The target was an acyltransferase from Burkholderia.

Target sequence: MNDTTPESDSIGTQPHPGYWTETDAASSKFGSIGHNVRIAKNCTLIGMHNIHIGDFVTIDGPTILCATVGRISIGRNAQIAAGCHLSGLGGIDIGDFCQLSPGVHIYSSDDDTSDALFGRVPKPLSKGDNAPVRIGRYVVIDAYSVVLPGCDIGDGASIKSMTLVTTSLAPWTIHAGVPAALVGTRSQRFLGANDSVSQENPQ

Starting binder sequence: SERERLERRERELLTAGFAELLRNLEAGRHLTFEEALDIFRRRLREKLPGASEEEVERLIEKNRRPIRILYRVMEDRAKIYGLA

The predicted pose of the binder on its target:
Amino acid sequence: MNDTTPESDSIGTQPHPGYWTETDAASSKFGSIGHNVRIAKNCTLIGMHNIHIGDFVTIDGPTILCATVGRISIGRNAQIAAGCHLSGLGGIDIGDFCQLSPGVHIYSSDDDTSDALFGRVPKPLSKGDNAPVRIGRYVVIDAYSVVLPGCDIGDGASIKSMTLVTTSLAPWTIHAGVPAALVGTRSQRFLGANDSVSQENPQ
Amino acid sequence: SERERLERRERELLTAGFAELLRNLEAGRHLTFEEALDIFRRRLREKLPGASEEEVERLIEKNRRPIRILYRVMEDRAKIYGLA
């Protein structure tokens, strides 16, 4: 028996209990929640009964998920970094193995309920106010990128930092800029793939 | 093509303007939407120094919607981090 180590003291694995325990998550009011889910306690979860979370998902905080009207579904093994904002009034579906970097914003409605609550009324983006966002599998969205309502982001798409996605993106493409433009392609090899051959156009 | 060059210039403007909006937020400066538009006007005049006032305003109006979206992102970030 090797119990010489002081528990819960200066052991290097106890920085702070910043995540929901699995028991707390299972007893909460999520629409559904899988196993091995880590959700930072400083996230803001609105409309939890419309939030569905797959296995092995990590959601770091502070991050806002708003599902008061529409459904937010997050596929297995998705990683959502701190500072993200998912406005799910029109619905947001994120596939398996997606990575959202810090500060990513996904809007499925022209108007966010939180904007109305704060007395700010921005002009609508379109007459299709609630337009769902669908994000495929293996999508990578780098920091501070923004996805607008109604976009279908194909499997394996890579969205570079500070990109504004205004239209649907083809699978296995790389996009950058405001608004987003195609800048390359991504290897379709999954699971430990070395992506050294993702450049499509020869010199 | 000429179209591709123009589109690239507009993307560069919007990307640089967005970065400047974020820097203002991080410095504690709270911009109105009109002040945000002025940032984009200034950058446009710098990038196209021979452009007339009418030309600058036409490009601003063309891009008003993307700029409003970027402004909304700035405001939402302030709420997330309690900066507003």

All structures, and each mutation's effect on binding, were computed rather than measured.

A19L made a poorer predicted binder than the starting design, which remained the parent. In helix 1 of the binder, A19 had rested against target M162. The mutant could not be placed reliably on the target, so crowding by the larger leucine was only a possible explanation.

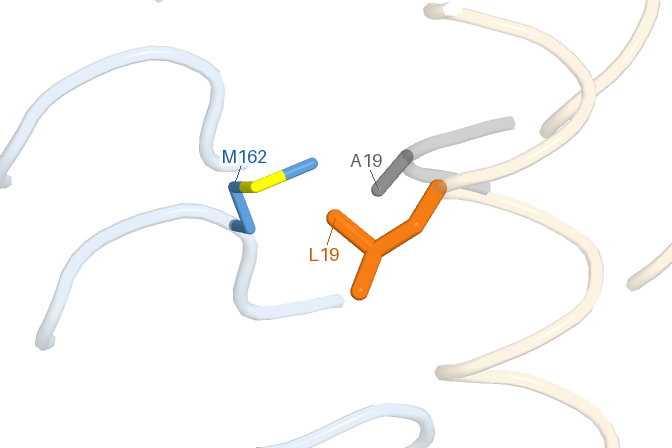
A19L beside target M162, with the old side chain in gray, the new one in orange and target residues in blue. These views use one predicted model apiece and draw its polar contacts as dashes; the text goes by what most predictions agree on, which may be fewer bonds.

With R65G, predicted affinity decreased sharply. R65, in helix 3, had only grazed target D110, yet the mutant had no dependable binding position. So slight a contact hardly explained the loss; glycine's flexibility may have destabilized the helix.

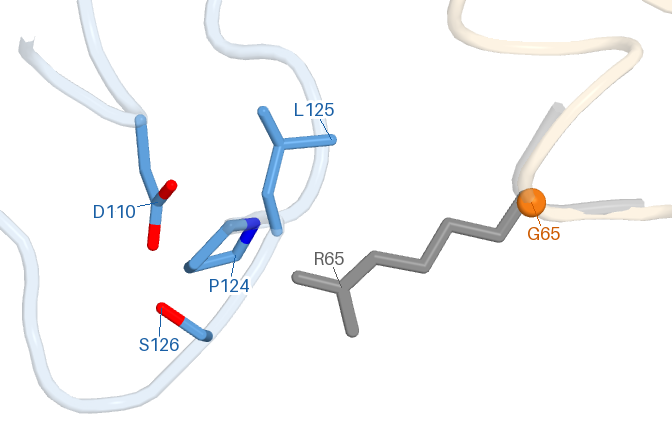
R65G overlaid on the parent's pose, near target D110, P124, L125 and S126.

K79R ranked about level with the parent and was not kept. The helix 3 lysine had brushed target S114, whereas arginine lay against target F118. Its flat guanidinium group can suit an aromatic neighbour, but brought no evident advantage here.

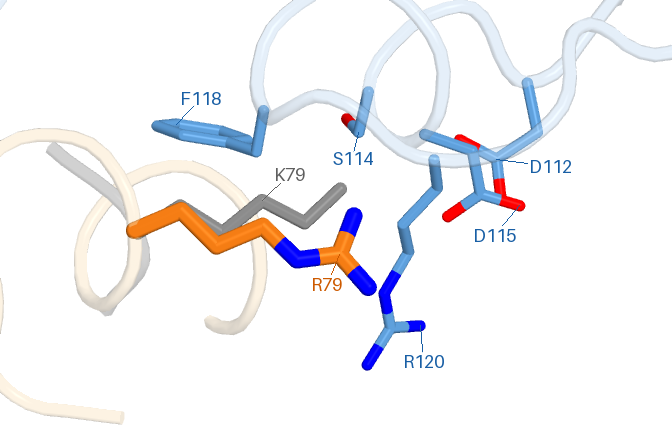
K79R with target S114, D115, F118 and R120.

F18Y was a far better predicted binder and became the parent. In helix 1, tyrosine preserved phenylalanine's packing against target M162 and added a hydrogen bond to the backbone of target Y144. Binder R77 also gained a hydrogen bond to the backbone of target G103. The added hydroxyl may have helped this design by giving the ring a polar partner at little cost in space.

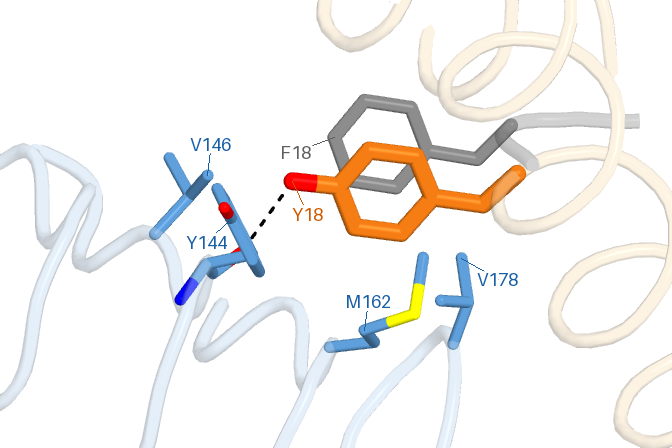
F18Y among target Y144, V146, M162 and V178.

T15W+V73T+E75D+I80F ranked far lower, and its placement was uncertain. In the parent, T15 had hydrogen-bonded to the backbone of target V178, V73 had sat against target H105, Y107 and V146, and I80 against target P62, I64 and G83. Binder E75 had no lasting contact. Bulky rings at 15 and 80 or a polar group at 73 could have spoiled the fit, but their effects could not be separated.

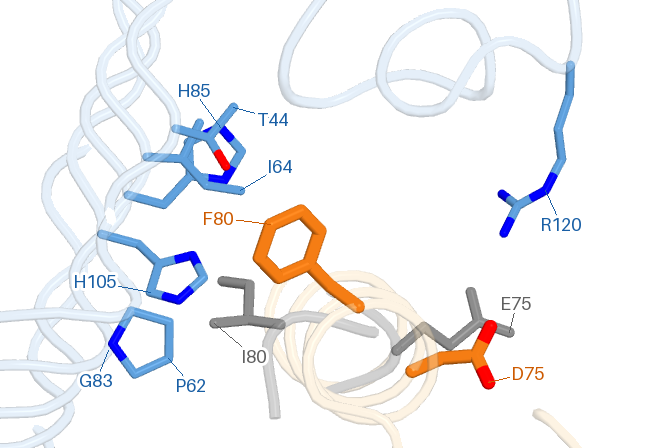
I80F and E75D overlaid on the parent's pose, with target P62, I64, G83 and R120.

R77L increased predicted affinity and was carried forward. Leucine gave up arginine's hydrogen bonds to the backbone of target G103 and Y144 but stayed against target H105 and Y144. Elsewhere in helix 3, L70 met target V178, D76 formed a salt bridge with target R120, and K79 hydrogen-bonded to the backbone of target F118. Removing a long, charged side chain from beside these rings may have let the helix settle better.

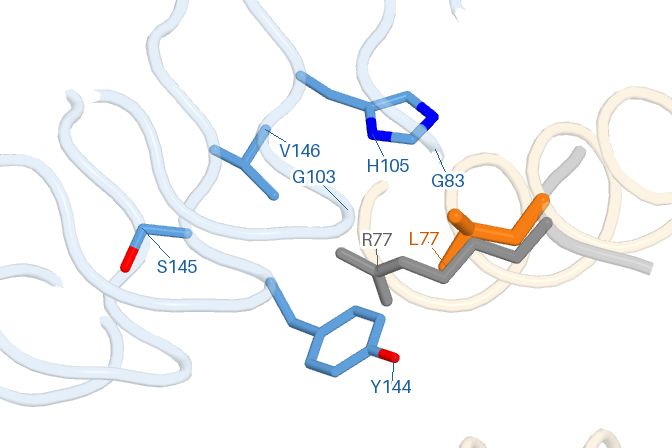
R77L with target G103, H105 and Y144.

The R72P mutant was a much poorer predicted binder, with no trustworthy model of the complex. R72 had hydrogen-bonded to the backbone of target D110 and formed a salt bridge with target D115, though it lay near the like charge of target R120. Proline lacks the amide hydrogen that a helix relies on, so distortion of helix 3 may have mattered more than the lost contacts.

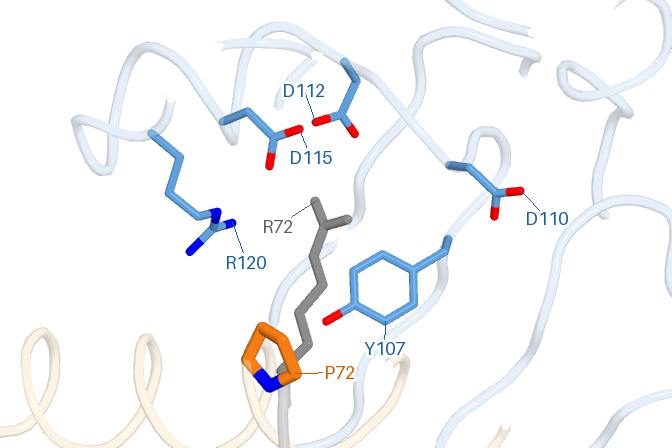
R72P overlaid on the parent's pose, near target D110, D115 and R120.

Predicted affinity hardly moved with L77S, and leucine was retained. Serine traded packing against target H105 and Y144 for a hydrogen bond to H105, while binder L25 reached target Y144. Since a small polar residue served about as well as leucine, the earlier gain probably owed more to losing arginine than to adding hydrophobic surface.

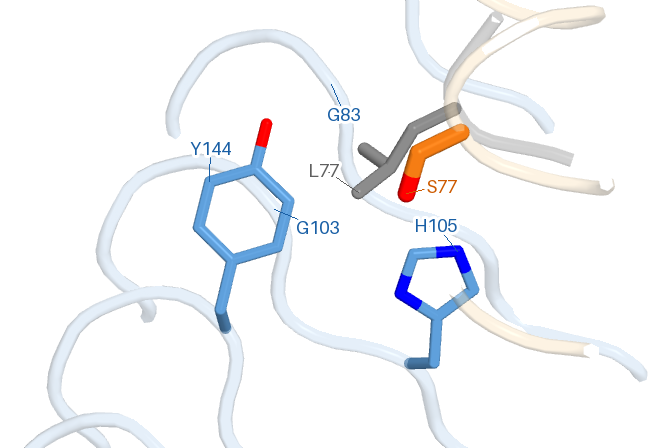
L77S with target G83, G103, H105 and Y144.

For R11W+Y18G+L22I+L70Y, predicted affinity decreased greatly. W11 lay along target A176, G177 and V178 without arginine's hydrogen bond to the P179 backbone. G18 lost tyrosine's hold on target Y144 and scarcely reached M162, while I22 kept leucine's partners. Y70 added a hydrogen bond to the backbone of target M162, but the binder shifted and its R72 lost the salt bridge to target D115. No single mutation could be blamed.

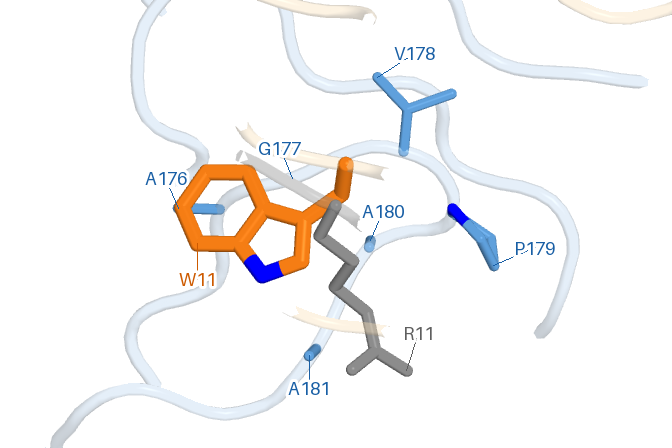
R11W beside the target stretch from A176 to A181.

L22Y was neither a better nor a poorer predicted binder, so the parent stood. Tyrosine kept this helix 1 position against target Y144 and M162 and added a hydrogen bond to Y144. The binder moved, bringing its D76 into hydrogen bonds with target H85 and H105, but its Y18 lost packing on Y144, A19 left M162 and R72 lost its salt bridge. The gains and losses may have cancelled.

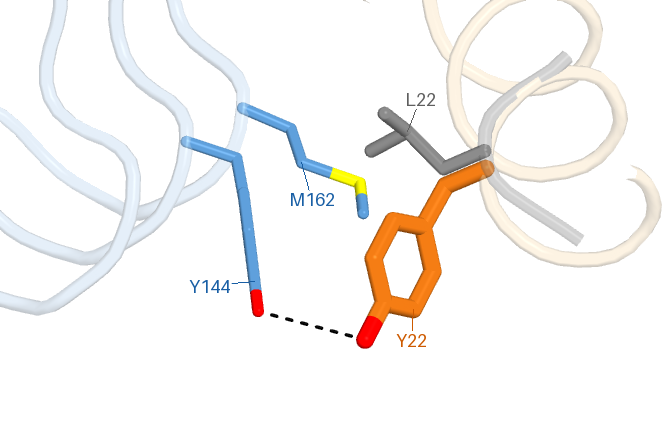
L22Y with target Y144 and M162.

L14A ranked far below the parent. Alanine still touched target V178 from helix 1, but binder R11 lost its hydrogen bond to the backbone of target P179, and binder D76 left target F118. Leucine's larger nonpolar surface probably covered the valine better and may have steadied the helix against that loop.

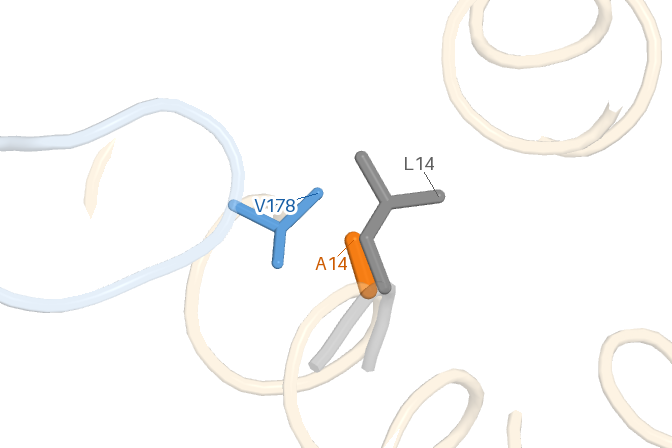
L14A next to target V178.

T15F left the ranking essentially unchanged and was not adopted. In this parent, T15 only skimmed target M162, G177 and V178. Phenylalanine made fuller contact with M162 and V178, but binder R11 came away from target A181 and binder L70 from V178, perhaps offsetting the gain.

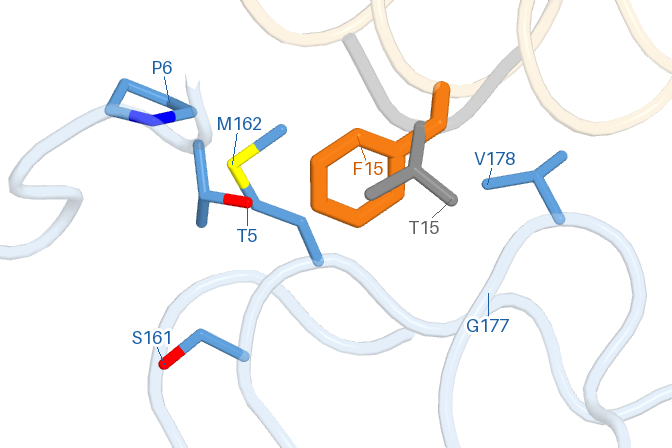
T15F with target M162, G177 and V178.

L13G+E20F+P66Y+K79V ranked higher, and all four mutations passed into the parent. Where P66 had lightly touched target L164 and V178, Y66 lay against target L164, T166 and P179. V79 relinquished lysine's contacts with target F118 but also removed a positive charge near target R120. Binder positions 13 and 20 had no persistent contact before or after. Binder D76 swapped its hydrogen bond to target Y107 for bonds to H85 and H105, and binder R72 lost its salt bridge. Better packing at 66 and removal of a helical proline were plausible contributors, though neither was isolated.

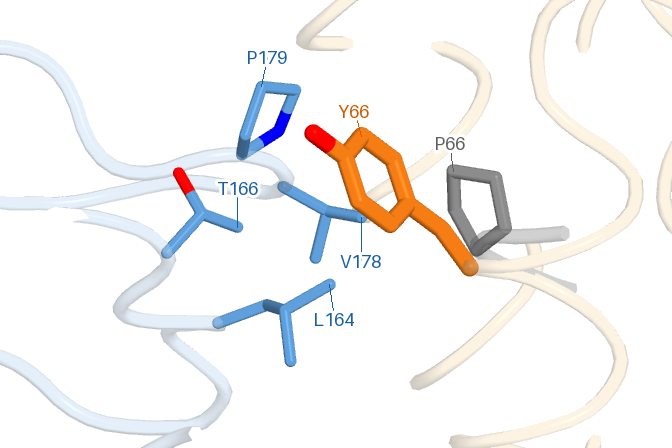
P66Y with target L164, T166, V178 and P179.

A large decrease in predicted affinity followed Y18I+R72N+D76H+I80W, for which no reliable pose emerged. In the parent, Y18 had engaged target Y144 and M162, D76 had hydrogen-bonded to target H85 and H105, and R72 had made only glancing contacts. Tryptophan may have been too large for I80's place against target P62, I64 and G83, but the other mutations could also have contributed.

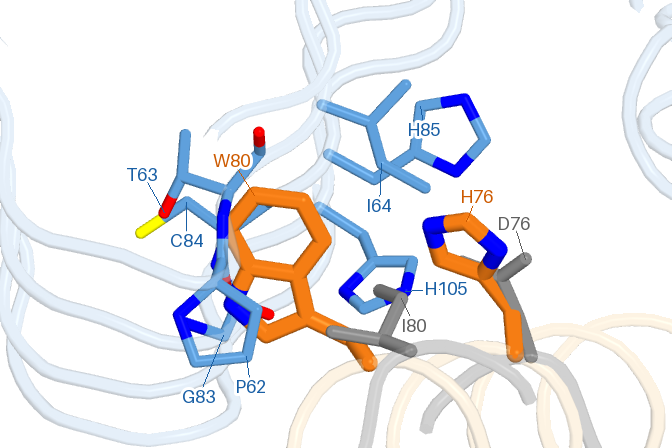
I80W and D76H overlaid on the parent's pose, with target P62, I64, G83, H85 and H105.

Y18A ranked about the same as the parent, which kept its tyrosine. Alanine lost the hydrogen bond and packing with target Y144 and only just reached target M162 and V178. The contacts did not explain this tolerance, given the large gain from F18Y. Possibly the mutations acquired since then had made the interface less dependent on position 18.

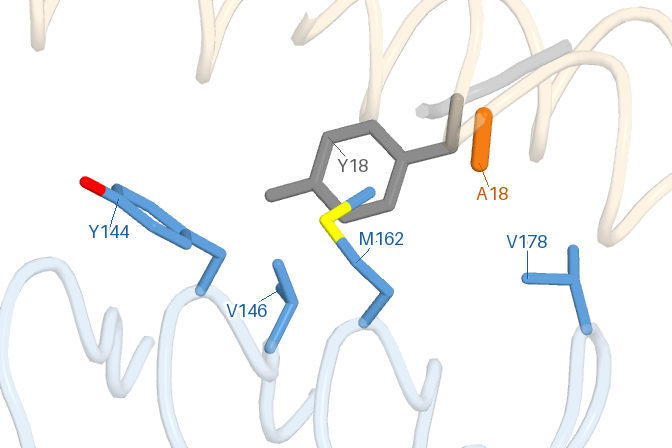
Y18A with target Y144, V146, M162 and V178.

T15Y+L25Y+L70Y+V73W gave a far poorer predicted binder. Y70 hydrogen-bonded to the backbone of target Y144 and T163, and W73 to that of target G103. However, Y15 lost threonine's bond to target V178, Y25 left target I11, and the binder shifted so that its R11 no longer held target G177, P179 and A181. Together, the larger rings may have pushed helix 1 out of position despite making new bonds.

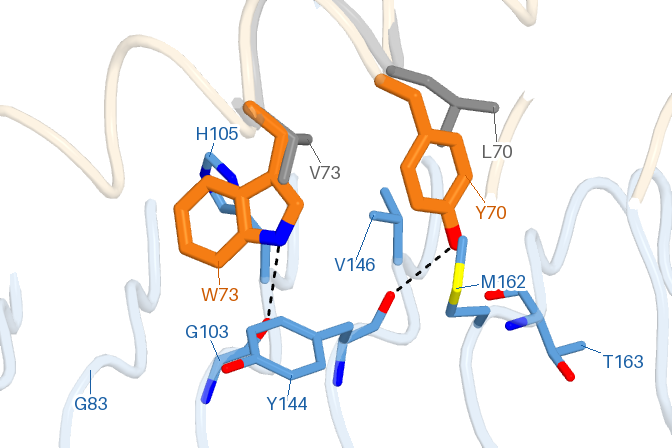
V73W and L70Y with target G103, H105, Y144, V146, M162 and T163.

Predicted affinity decreased with Y18V+E75D+D76H+Y81M. V18 touched target M162 and V178 but no longer Y144, D75 lost a faint contact with target R120, and H76 still hydrogen-bonded to target H85 and H105. Y81 had covered target I11, G12, P62 and G83 and hydrogen-bonded to the G83 backbone, whereas M81 met only P62 and A82. Since alanine had been tolerated at 18, losing Y81 was a reasonable suspect, though untested alone.

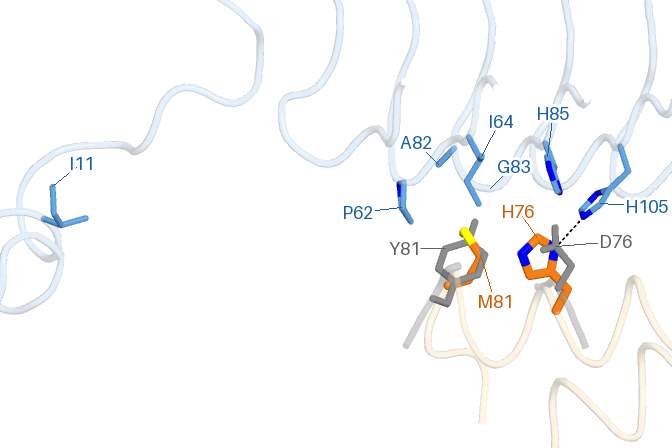
Y81M and D76H with target I11, P62, A82, G83, H85 and H105.

R72G made no appreciable difference to predicted affinity and was not kept. In this parent, R72 merely brushed target D112, T113 and R120, and glycine made no stable contact. The side chain thus appeared dispensable here, consistent with R72P having harmed the backbone.

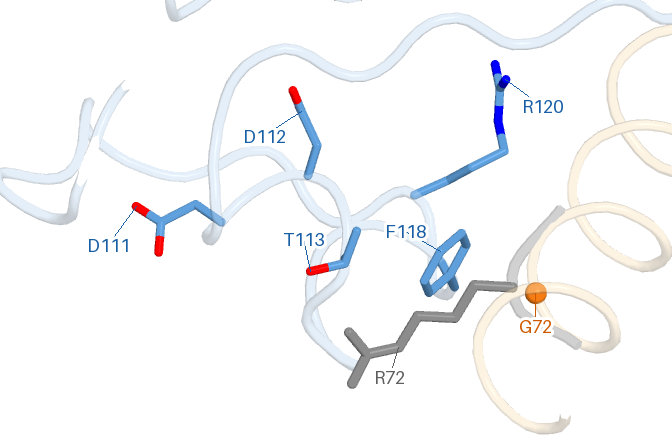
R72G near target D112, T113 and R120.

The best design overall carried L13G+F18Y+E20F+P66Y+R77L+K79V. It ranked far higher than the starting design, and its interface was modelled with confidence.

Final binder sequence: SERERLERREREGLTAGYAFLLRNLEAGRHLTFEEALDIFRRRLREKLPGASEEEVERLIEKNRRYIRILYRVMEDLAVIYGLA

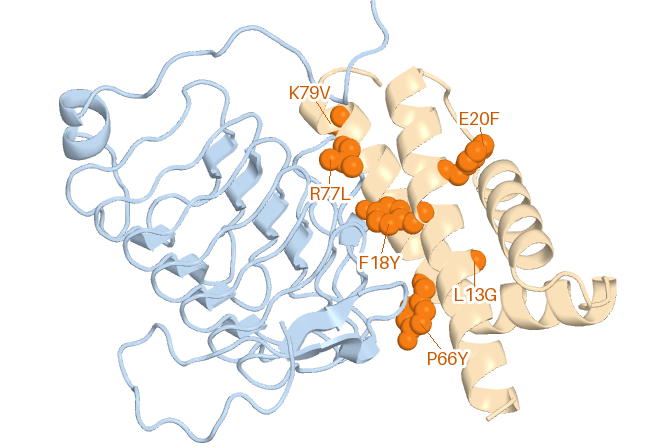
The final complex, with the target in pale blue, the binder in pale orange and side chains that differ from the start as orange spheres.

Overall, the predictions favored a binder that laid helices 1 and 3 across the target's nonpolar and aromatic residues, supported by hydrogen bonds to its backbone. On helix 1, this meant leucine rather than alanine at 14 against target V178, R11 beside target P179, and a small residue at 19 against target M162. Tyrosine was preferred to phenylalanine at 18, although alanine sufficed in the final background.

On helix 3, they favored uncharged leucine or serine over arginine at 77, beside target H105. The best design also placed Y66 against target L164 and P179, aliphatic residues at 70, 73 and 80, D76 by target H85 and H105, and Y81 by target P62 and G83, though these positions were varied only in combination. The predictions disfavored glycine at 65, proline at 72 and the combinations that put large rings at 70, 73 or 80. Extra contacts often brought no predicted gain when existing ones were lost in exchange.